# Nanobody mutations against a Flavobacteriaceae arsenate reductase

Target, arsenate reductase from Flavobacteriaceae: MRKVYYLSSCDTCKRILNDLQLPTDFELQDIKKIPISETDLDFLKSKVGNYEVLCNKRSQLYKSRNLKAQNLTENEYKQLILEHYTFLARPVIVVDEQVFVGNATKTIQVVKQYLGNV

Starting nanobody (numbered sequentially along the chain): DVQLVESGGGLVHPGGSLRLSCAASGRTFSIDAMGWFRQAPGKDREFVAAIYLDLDLTYYADSVQGRFTISRDNDKNSVYLQMNSLKPEDTAVYYCAAAEKSPRVNRAESWDYWGRGTQVTVSS

The two are predicted to dock like this:
């Protein structure tokens, strides 16, 4: 599976995707238009280890619901991400069996190196 | 529904240039990407170029990289394909395509709407 979950209203996502210039066999899914499915989310969790890593803790909903002060379980993280697209960390880049999460410069550089070797 | 109308095809000598246009009308607000495919006689329809409209992100087939440029107008209702350094191998019917869902740009089945095509002939 070669796929990216991104948000078109996110300037950082736009910059990253334009910088990466991913191969033409990648599917780019705008999570506002097509939210991540439970099946896809469970696949991502199986590769990265937990749902918390996939959660965008910088979202307005995360802040306004005071979720930082709550001790969320893994199931609660899963349900947040399925509830609203803004709870998914972005971008999420899937290259076959490898999953790369978020917009950190180091993460994007690792993606570039990985695609250069494959 | 979305309707796509291509224009700008024609006959040119090798090394020449053409600019194709594709005008979209109808429910265009739902379109995520637009692109160009081409089909030579006896061959399958092949990917040429695509643009994700909200991202301004462009993709090209290897065979046209550096020679062709896809662009769009500000209202996102029209896309263009500037074709430079044309070769006889570029001879084909060129089709405009549009997708509502995030397409895999190189797969024709990922595209929801198609124009009727415009002939491009590159001949010495």
């Amino acid at each position: 599976m070669r796929k990216v979950y991104y948000l078109s209203s996110c300037d950082t996502c736009k910059r990253i995707l334009n910088d990466l210039q991913l191969p033409t066999d990648f599917e780019l899914q705008d999570i506002k238009k097509i939210p991540i499915s439970e099946t896809d989310l469970d696949f991502l969790k199986s590769k990265v280890g937990n749902y918390e890593v996939l959660c965008n803790k910088r979202s307005q909903l995360y802040k306004s619901r005071n979720l930082k002060a709550q001790n969320l379980t893994e199931n609660e993280y899963k349900q947040l991400i399925l509830e609203h697209y803004t709870f998914l960390a972005r971008p999420v880049i899937v290259v076959d069996e490898q999953v790369f999460v978020g917009n950190a410069t180091k993460t994007i550089q690792v993606v570039k190196q990985y695609l250069g070797n494959v | 529904d979305v309707q796509l109308v291509e224009s700008g095809g024609g006959l040119v000598h090798p090394g020449g240039s053409l600019r194709l246009s594709c005008a979209a009308s109808g429910r265009t607000f739902s379109i995520d990407a637009m692109g160009w495919f081409r089909q030579a006689p006896g061959k399958d329809r092949e990917f040429v170029a695509a643009i994700y409209l909200d991202l301004d992100l462009t993709y090209y087939a290897d065979s046209v990289q550096g020679r062709f440029t896809i662009s769009r107008d500000n209202d996102k209702n029209s896309v263009y394909l500037q074709m430079n350094s044309l070769k006889p191998e570029d001879t084909a019917v060129y089709y405009c395509a549009a997708a509502e869902k995030s397409p895999r740009v190189n797969r024709a089945e990922s595209w929801d709407y198609w124009g009727r095509g415009t002939q491009v002939t590159v001949s010495s």

All structures and binding effects described here were computed, and none were measured.

## S102Y

S102Y, in CDR3, was predicted to be deleterious relative to the starting nanobody, the first parent. Neither sequence could be docked with confidence, so no contact explained the difference.

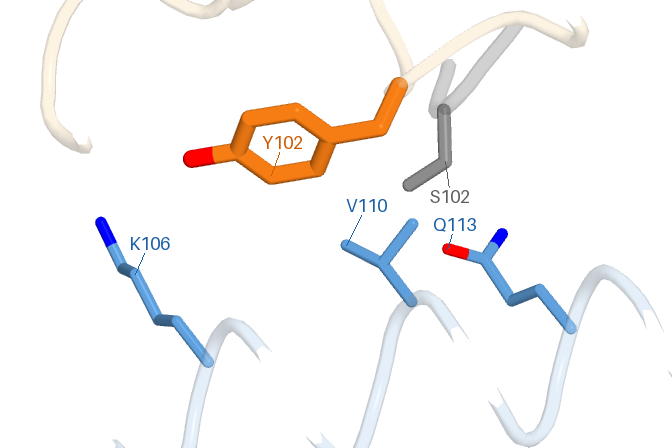
S102Y near target Lys106, Val110 and Gln113, with the old binder laid onto the new pose (old side chain gray, new orange, target residues blue). The close-ups each come from a single predicted structure, whose polar contacts are dashed; the discussion ignores those that don't recur across predictions.

## Y59W

The CDR2 mutation Y59W came out behind in the prediction. Placement remained uncertain with either aromatic side chain, leaving the cause unknown.

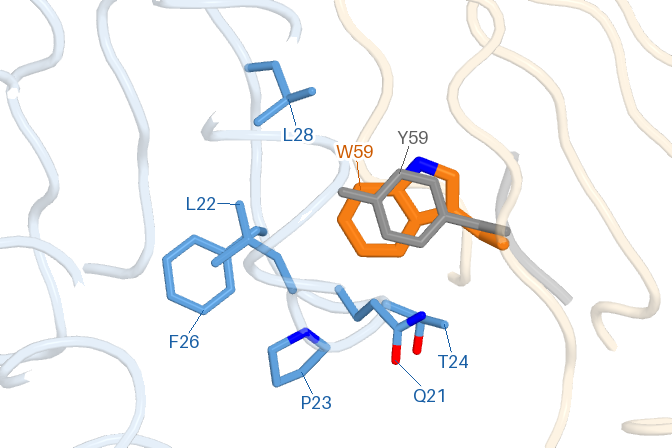
Y59W with target Gln21 to Thr24, Phe26 and Leu28.

## L55F

Exchanging an aliphatic CDR2 side chain for an aromatic one, L55F, was predicted to be deleterious. There was again no reliable complex to interpret, and the starting sequence remained the parent.

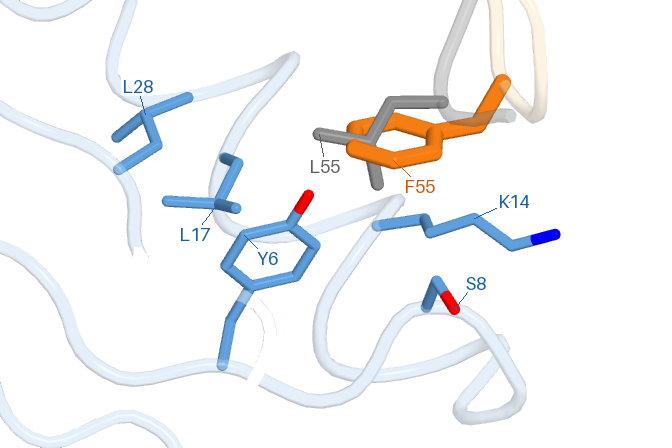
L55F with target Tyr6, Ser8, Lys14, Leu17 and Leu28.

## P103V

P103V, in CDR3, was predicted to be beneficial, and this design became the parent. A credible complex emerged, in which Val103 formed a backbone-to-backbone hydrogen bond with Leu28 on a target strand. Proline lacks an amide hydrogen and restricts the backbone, so replacing it probably freed the loop to pair with that strand.

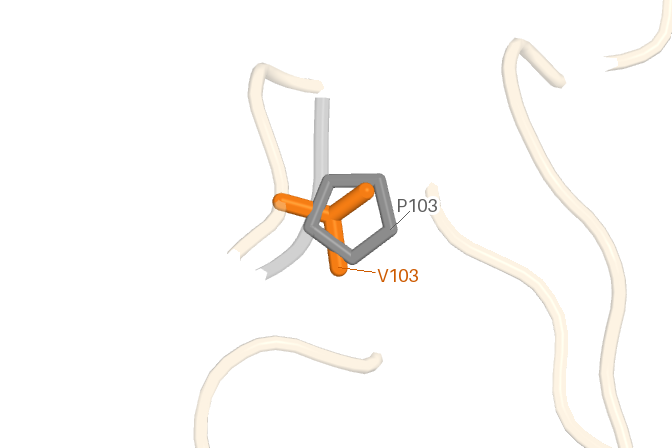
P103V, with no target residue close enough to be drawn.

## L55W

The design carrying L55W in CDR2 fell behind its parent in the prediction. Leu55 had rested against target Tyr6 and the helix residues Lys14 and Leu17, whereas with tryptophan the placement became uncertain. Together with L55F, this suggested that rigid rings fitted here less well than leucine.

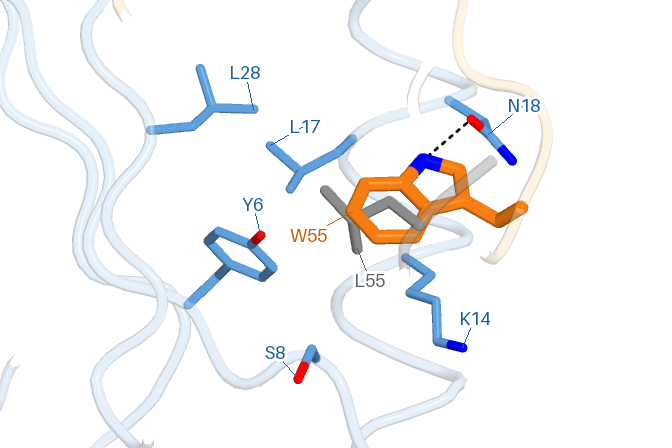
L55W with target Tyr6, Ser8, Lys14, Leu17, Asn18 and Leu28.

## R104S

R104S, in CDR3, was predicted to be neutral and was not retained. Arg104 had lain against target Asp25. Serine instead hydrogen-bonded to the backbone of target Thr24 and Asp25 and contacted Glu27, apparently compensating for the loss of the longer, charged side chain.

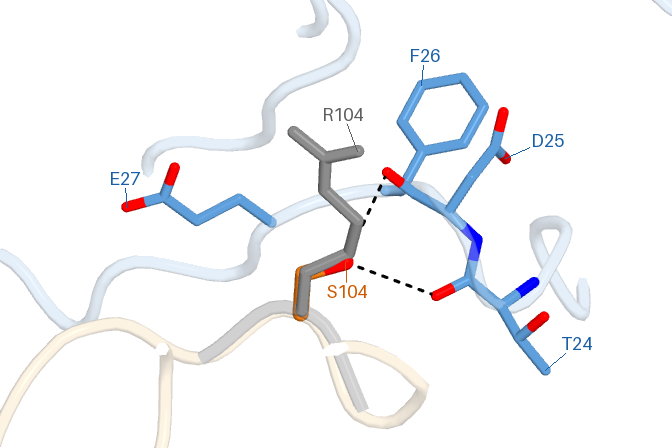
R104S with target Thr24, Asp25, Phe26 and Glu27.

## Y52N

A strongly deleterious effect was predicted for Y52N in CDR2. Tyr52 had leaned on target Leu28, and the asparagine design could not be placed reliably. A small polar amide was probably a poor substitute for a ring against this hydrophobic residue.

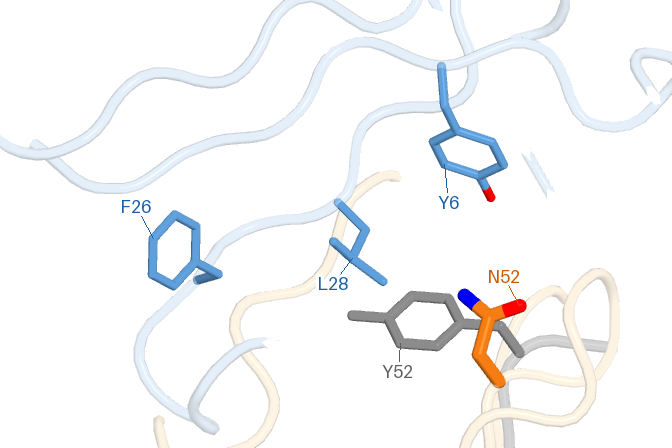
Y52N with target Tyr6, Phe26 and Leu28.

## N106P

N106P, in CDR3, came out far behind in the prediction. Asn106 had touched and hydrogen-bonded to target Thr24, but proline left no dependable binding mode. Either the missing polar group or the constrained backbone could have been responsible.

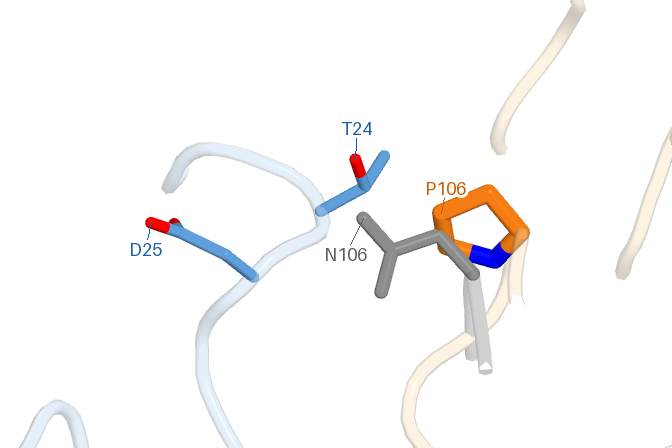
N106P with target Thr24 and Asp25.

## Y52F

Removing a CDR2 hydroxyl through Y52F was predicted to be strongly beneficial, making this design the new parent. Phe52 kept the contact with target Leu28. Elsewhere, binder Ile31 gained a backbone hydrogen bond to target Lys33, binder Asp32 met that same lysine, and binder Arg104 reached target Phe26. The hydroxyl may have been poorly accommodated in a nonpolar setting, with its removal letting neighbouring loops settle closer.

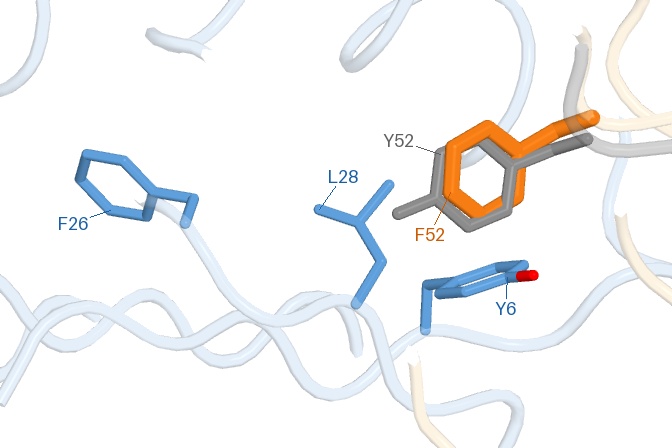
Y52F with target Tyr6, Phe26 and Leu28.

## L57N

The prediction put L57N, in CDR2, far behind the parent. Leu57 had covered Leu17 and Asn18 on the target helix, and asparagine gave no trustworthy complex. As the two side chains are similar in size, the loss of hydrophobic character was the likely cause.

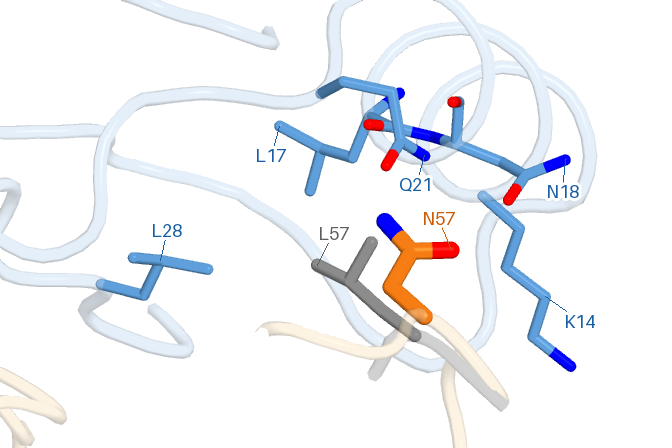
L57N with target Lys14, Leu17, Asn18, Gln21 and Leu28.

## R104D

The CDR3 charge reversal R104D was predicted to be strongly deleterious. In this parent, Arg104 ran along target Asp25, Phe26 and Glu27, hydrogen-bonding to the Asp25 backbone and forming a salt bridge with Glu27. With aspartate, the docking became unreliable. Since uncharged serine had been tolerated in an earlier parent, repulsion from the two target carboxylates probably mattered more than the loss of arginine itself.

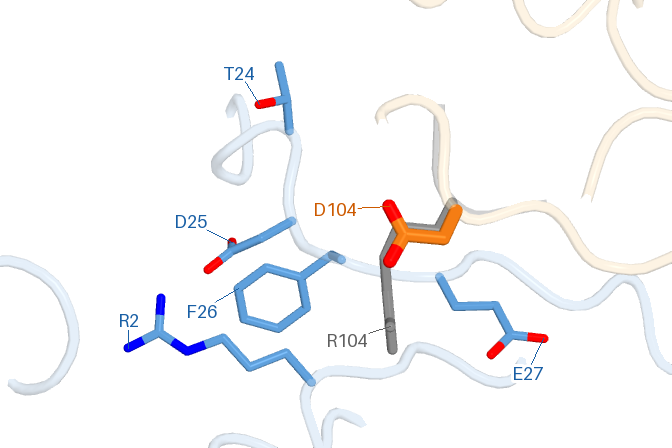
R104D with target Arg2 and Thr24 to Glu27.

## D54S

D54S, in CDR2, left the prediction essentially unchanged, and the parent was kept. Serine preserved the contact with target Ser8 and removed a negative charge near target Asp30. Binder Leu55 gained contact with target Leu17, but binder Ile31 lost its backbone hydrogen bond to target Lys33. These changes may have offset one another.

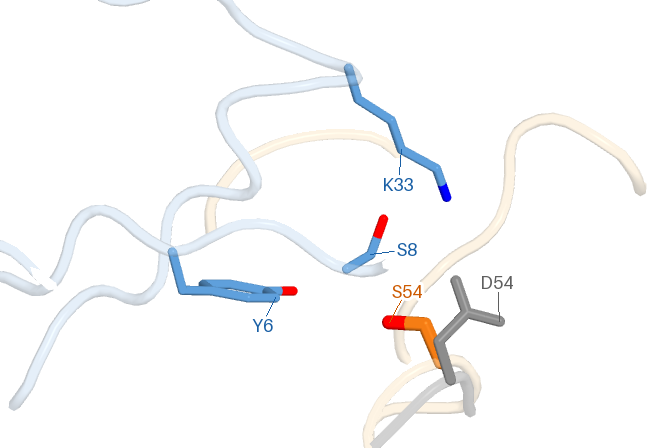
D54S with target Tyr6, Ser8 and Lys33.

## V103W

With V103W in CDR3, the design came out far behind in the prediction. The backbone pairing of Val103 with target Leu28 disappeared, and tryptophan instead contacted target Glu27 and hydrogen-bonded to the Asp25 backbone. Binder Ile31 and Asp32 also lost their hold on target Lys33. Although tryptophan has the amide hydrogen that proline lacks, its bulk appeared to displace the loop from the strand.

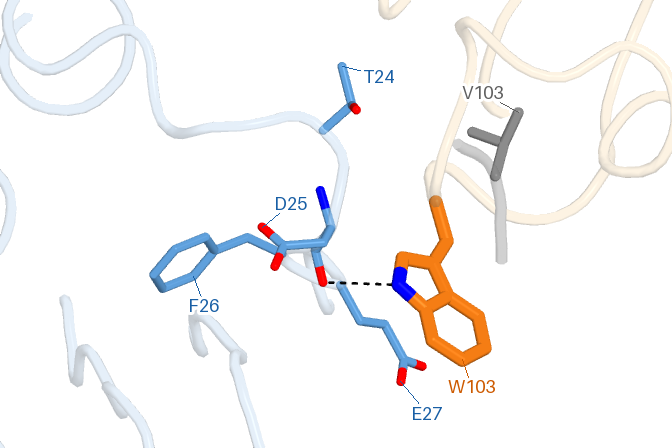
V103W with target Thr24 to Glu27, the old binder laid onto the new pose.

## K101G

A large benefit was predicted for K101G in CDR3, and the mutation was carried forward. Lys101 had only grazed target Ile34, whereas Gly101 formed a backbone-to-backbone hydrogen bond with target Asp30. Glycine's small size and flexibility probably allowed the strand pairing to extend.

Binder Ser30 replaced Ile31 in making a backbone hydrogen bond to target Lys33. Binder Asp32 came into contact with target Asp30, while binder Asp54 no longer lay near that like charge. Binder Ser102 stopped packing against target Glu27.

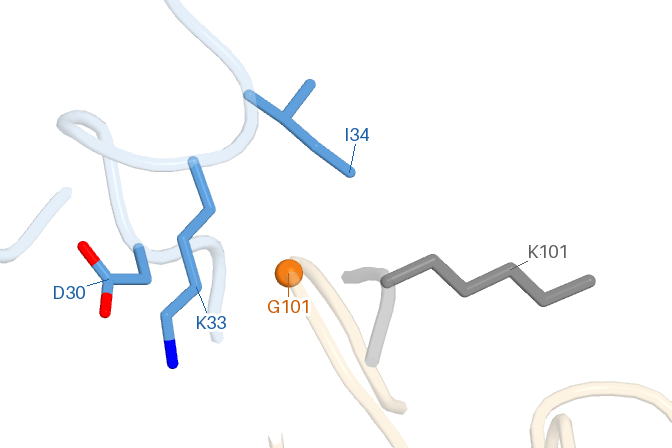
K101G with target Asp30, Lys33 and Ile34.

## F52G

F52G, in CDR2, was predicted to be strongly deleterious. Deleting the ring that met target Leu28 left the nanobody without a well-defined position. As with asparagine, the result pointed to a need for substantial nonpolar surface here.

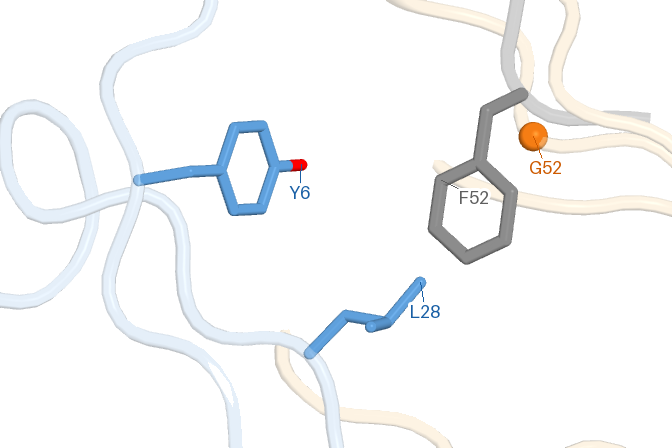
F52G with target Tyr6 and Leu28.

## L55Y

The CDR2 mutation L55Y placed the design far behind its parent in the prediction. Leu55 had contacted target Tyr6 and Lys14 and made a backbone hydrogen bond with Asn18. Tyrosine lost that bond, although it also reached target Ser8 and Leu17 and hydrogen-bonded to the Leu7 backbone.

Binder Asp56 lost its salt bridge with target Lys14, and binder Tyr59 its hydrogen bond to the target Leu22 backbone. The ring therefore seemed to gain local contacts by shifting the rest of CDR2, consistent with the setbacks for phenylalanine and tryptophan.

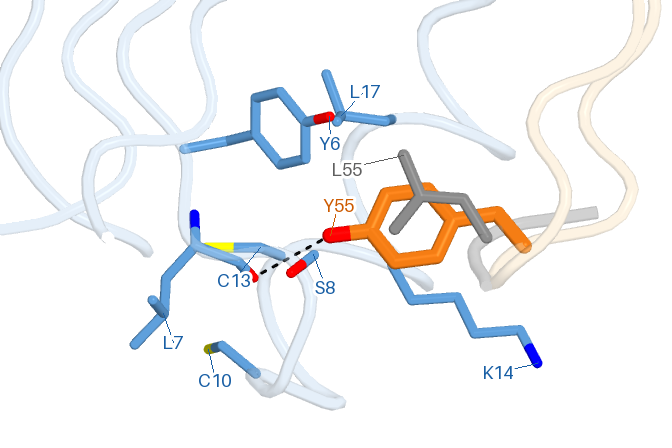
L55Y with target Tyr6, Leu7, Ser8, Cys10, Cys13, Lys14 and Leu17.

## Y59N

Y59N, in CDR2, was predicted to be neutral and was not adopted. Asparagine maintained the contact with target Thr24 but lacked tyrosine's hydrogen bond to the target Leu22 backbone. That bond thus appeared dispensable, and its loss alone was unlikely to explain the L55Y result.

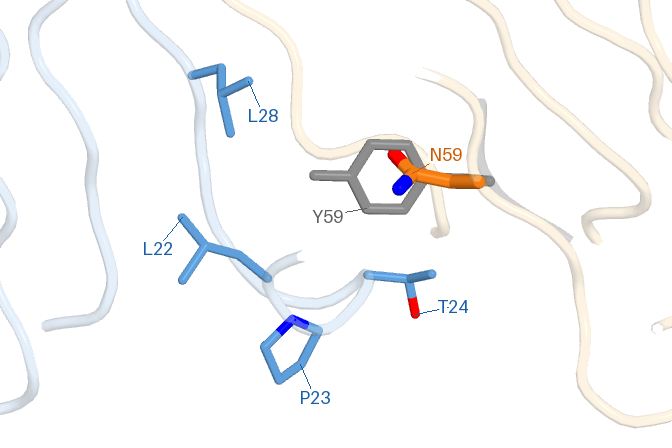
Y59N with target Leu22, Pro23, Thr24 and Leu28.

## Final design and target preferences

The best design combined P103V, Y52F and K101G. It came out far ahead of the starting nanobody in the prediction and had a confidently modelled interface.

Final sequence: DVQLVESGGGLVHPGGSLRLSCAASGRTFSIDAMGWFRQAPGKDREFVAAIFLDLDLTYYADSVQGRFTISRDNDKNSVYLQMNSLKPEDTAVYYCAAAEGSVRVNRAESWDYWGRGTQVTVSS

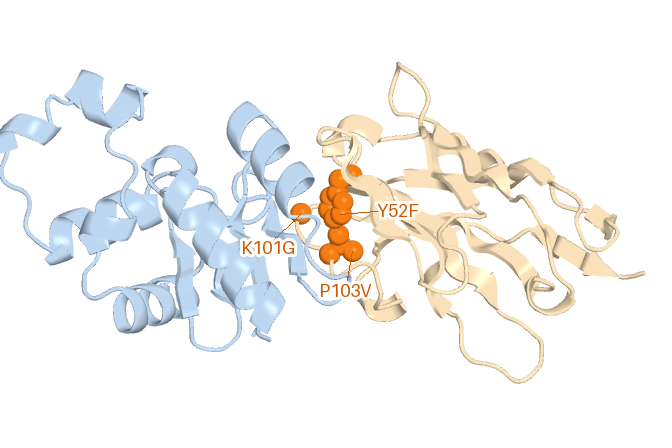
The final complex, with the target pale blue, the binder pale orange and side chains that differ from the start shown as orange spheres.

The predictions favored a CDR3 that paired its backbone with the target strand at Leu28 and Asp30, using glycine at binder position 101 and valine, rather than proline or tryptophan, at 103. Binder position 104 faced acidic Asp25 and Glu27 and accepted arginine or, in an earlier parent, serine, but not aspartate. At binder position 106, beside target Thr24, asparagine was preferred to proline.

In CDR2, the predictions favored hydrophobic side chains of the appropriate size: Phe52 against target Leu28, Leu55 against Tyr6 and Lys14, and Leu57 against Leu17 and Asn18. Modelled salt bridges from binder Asp56 to target Lys14 and from binder Asp32 to target Lys33 accompanied this core, although neither aspartate was mutated. Binder positions 54 and 59 tolerated serine and asparagine, respectively. The predictions argued against small or polar residues at 52, aromatic rings at 55 and a polar replacement at 57.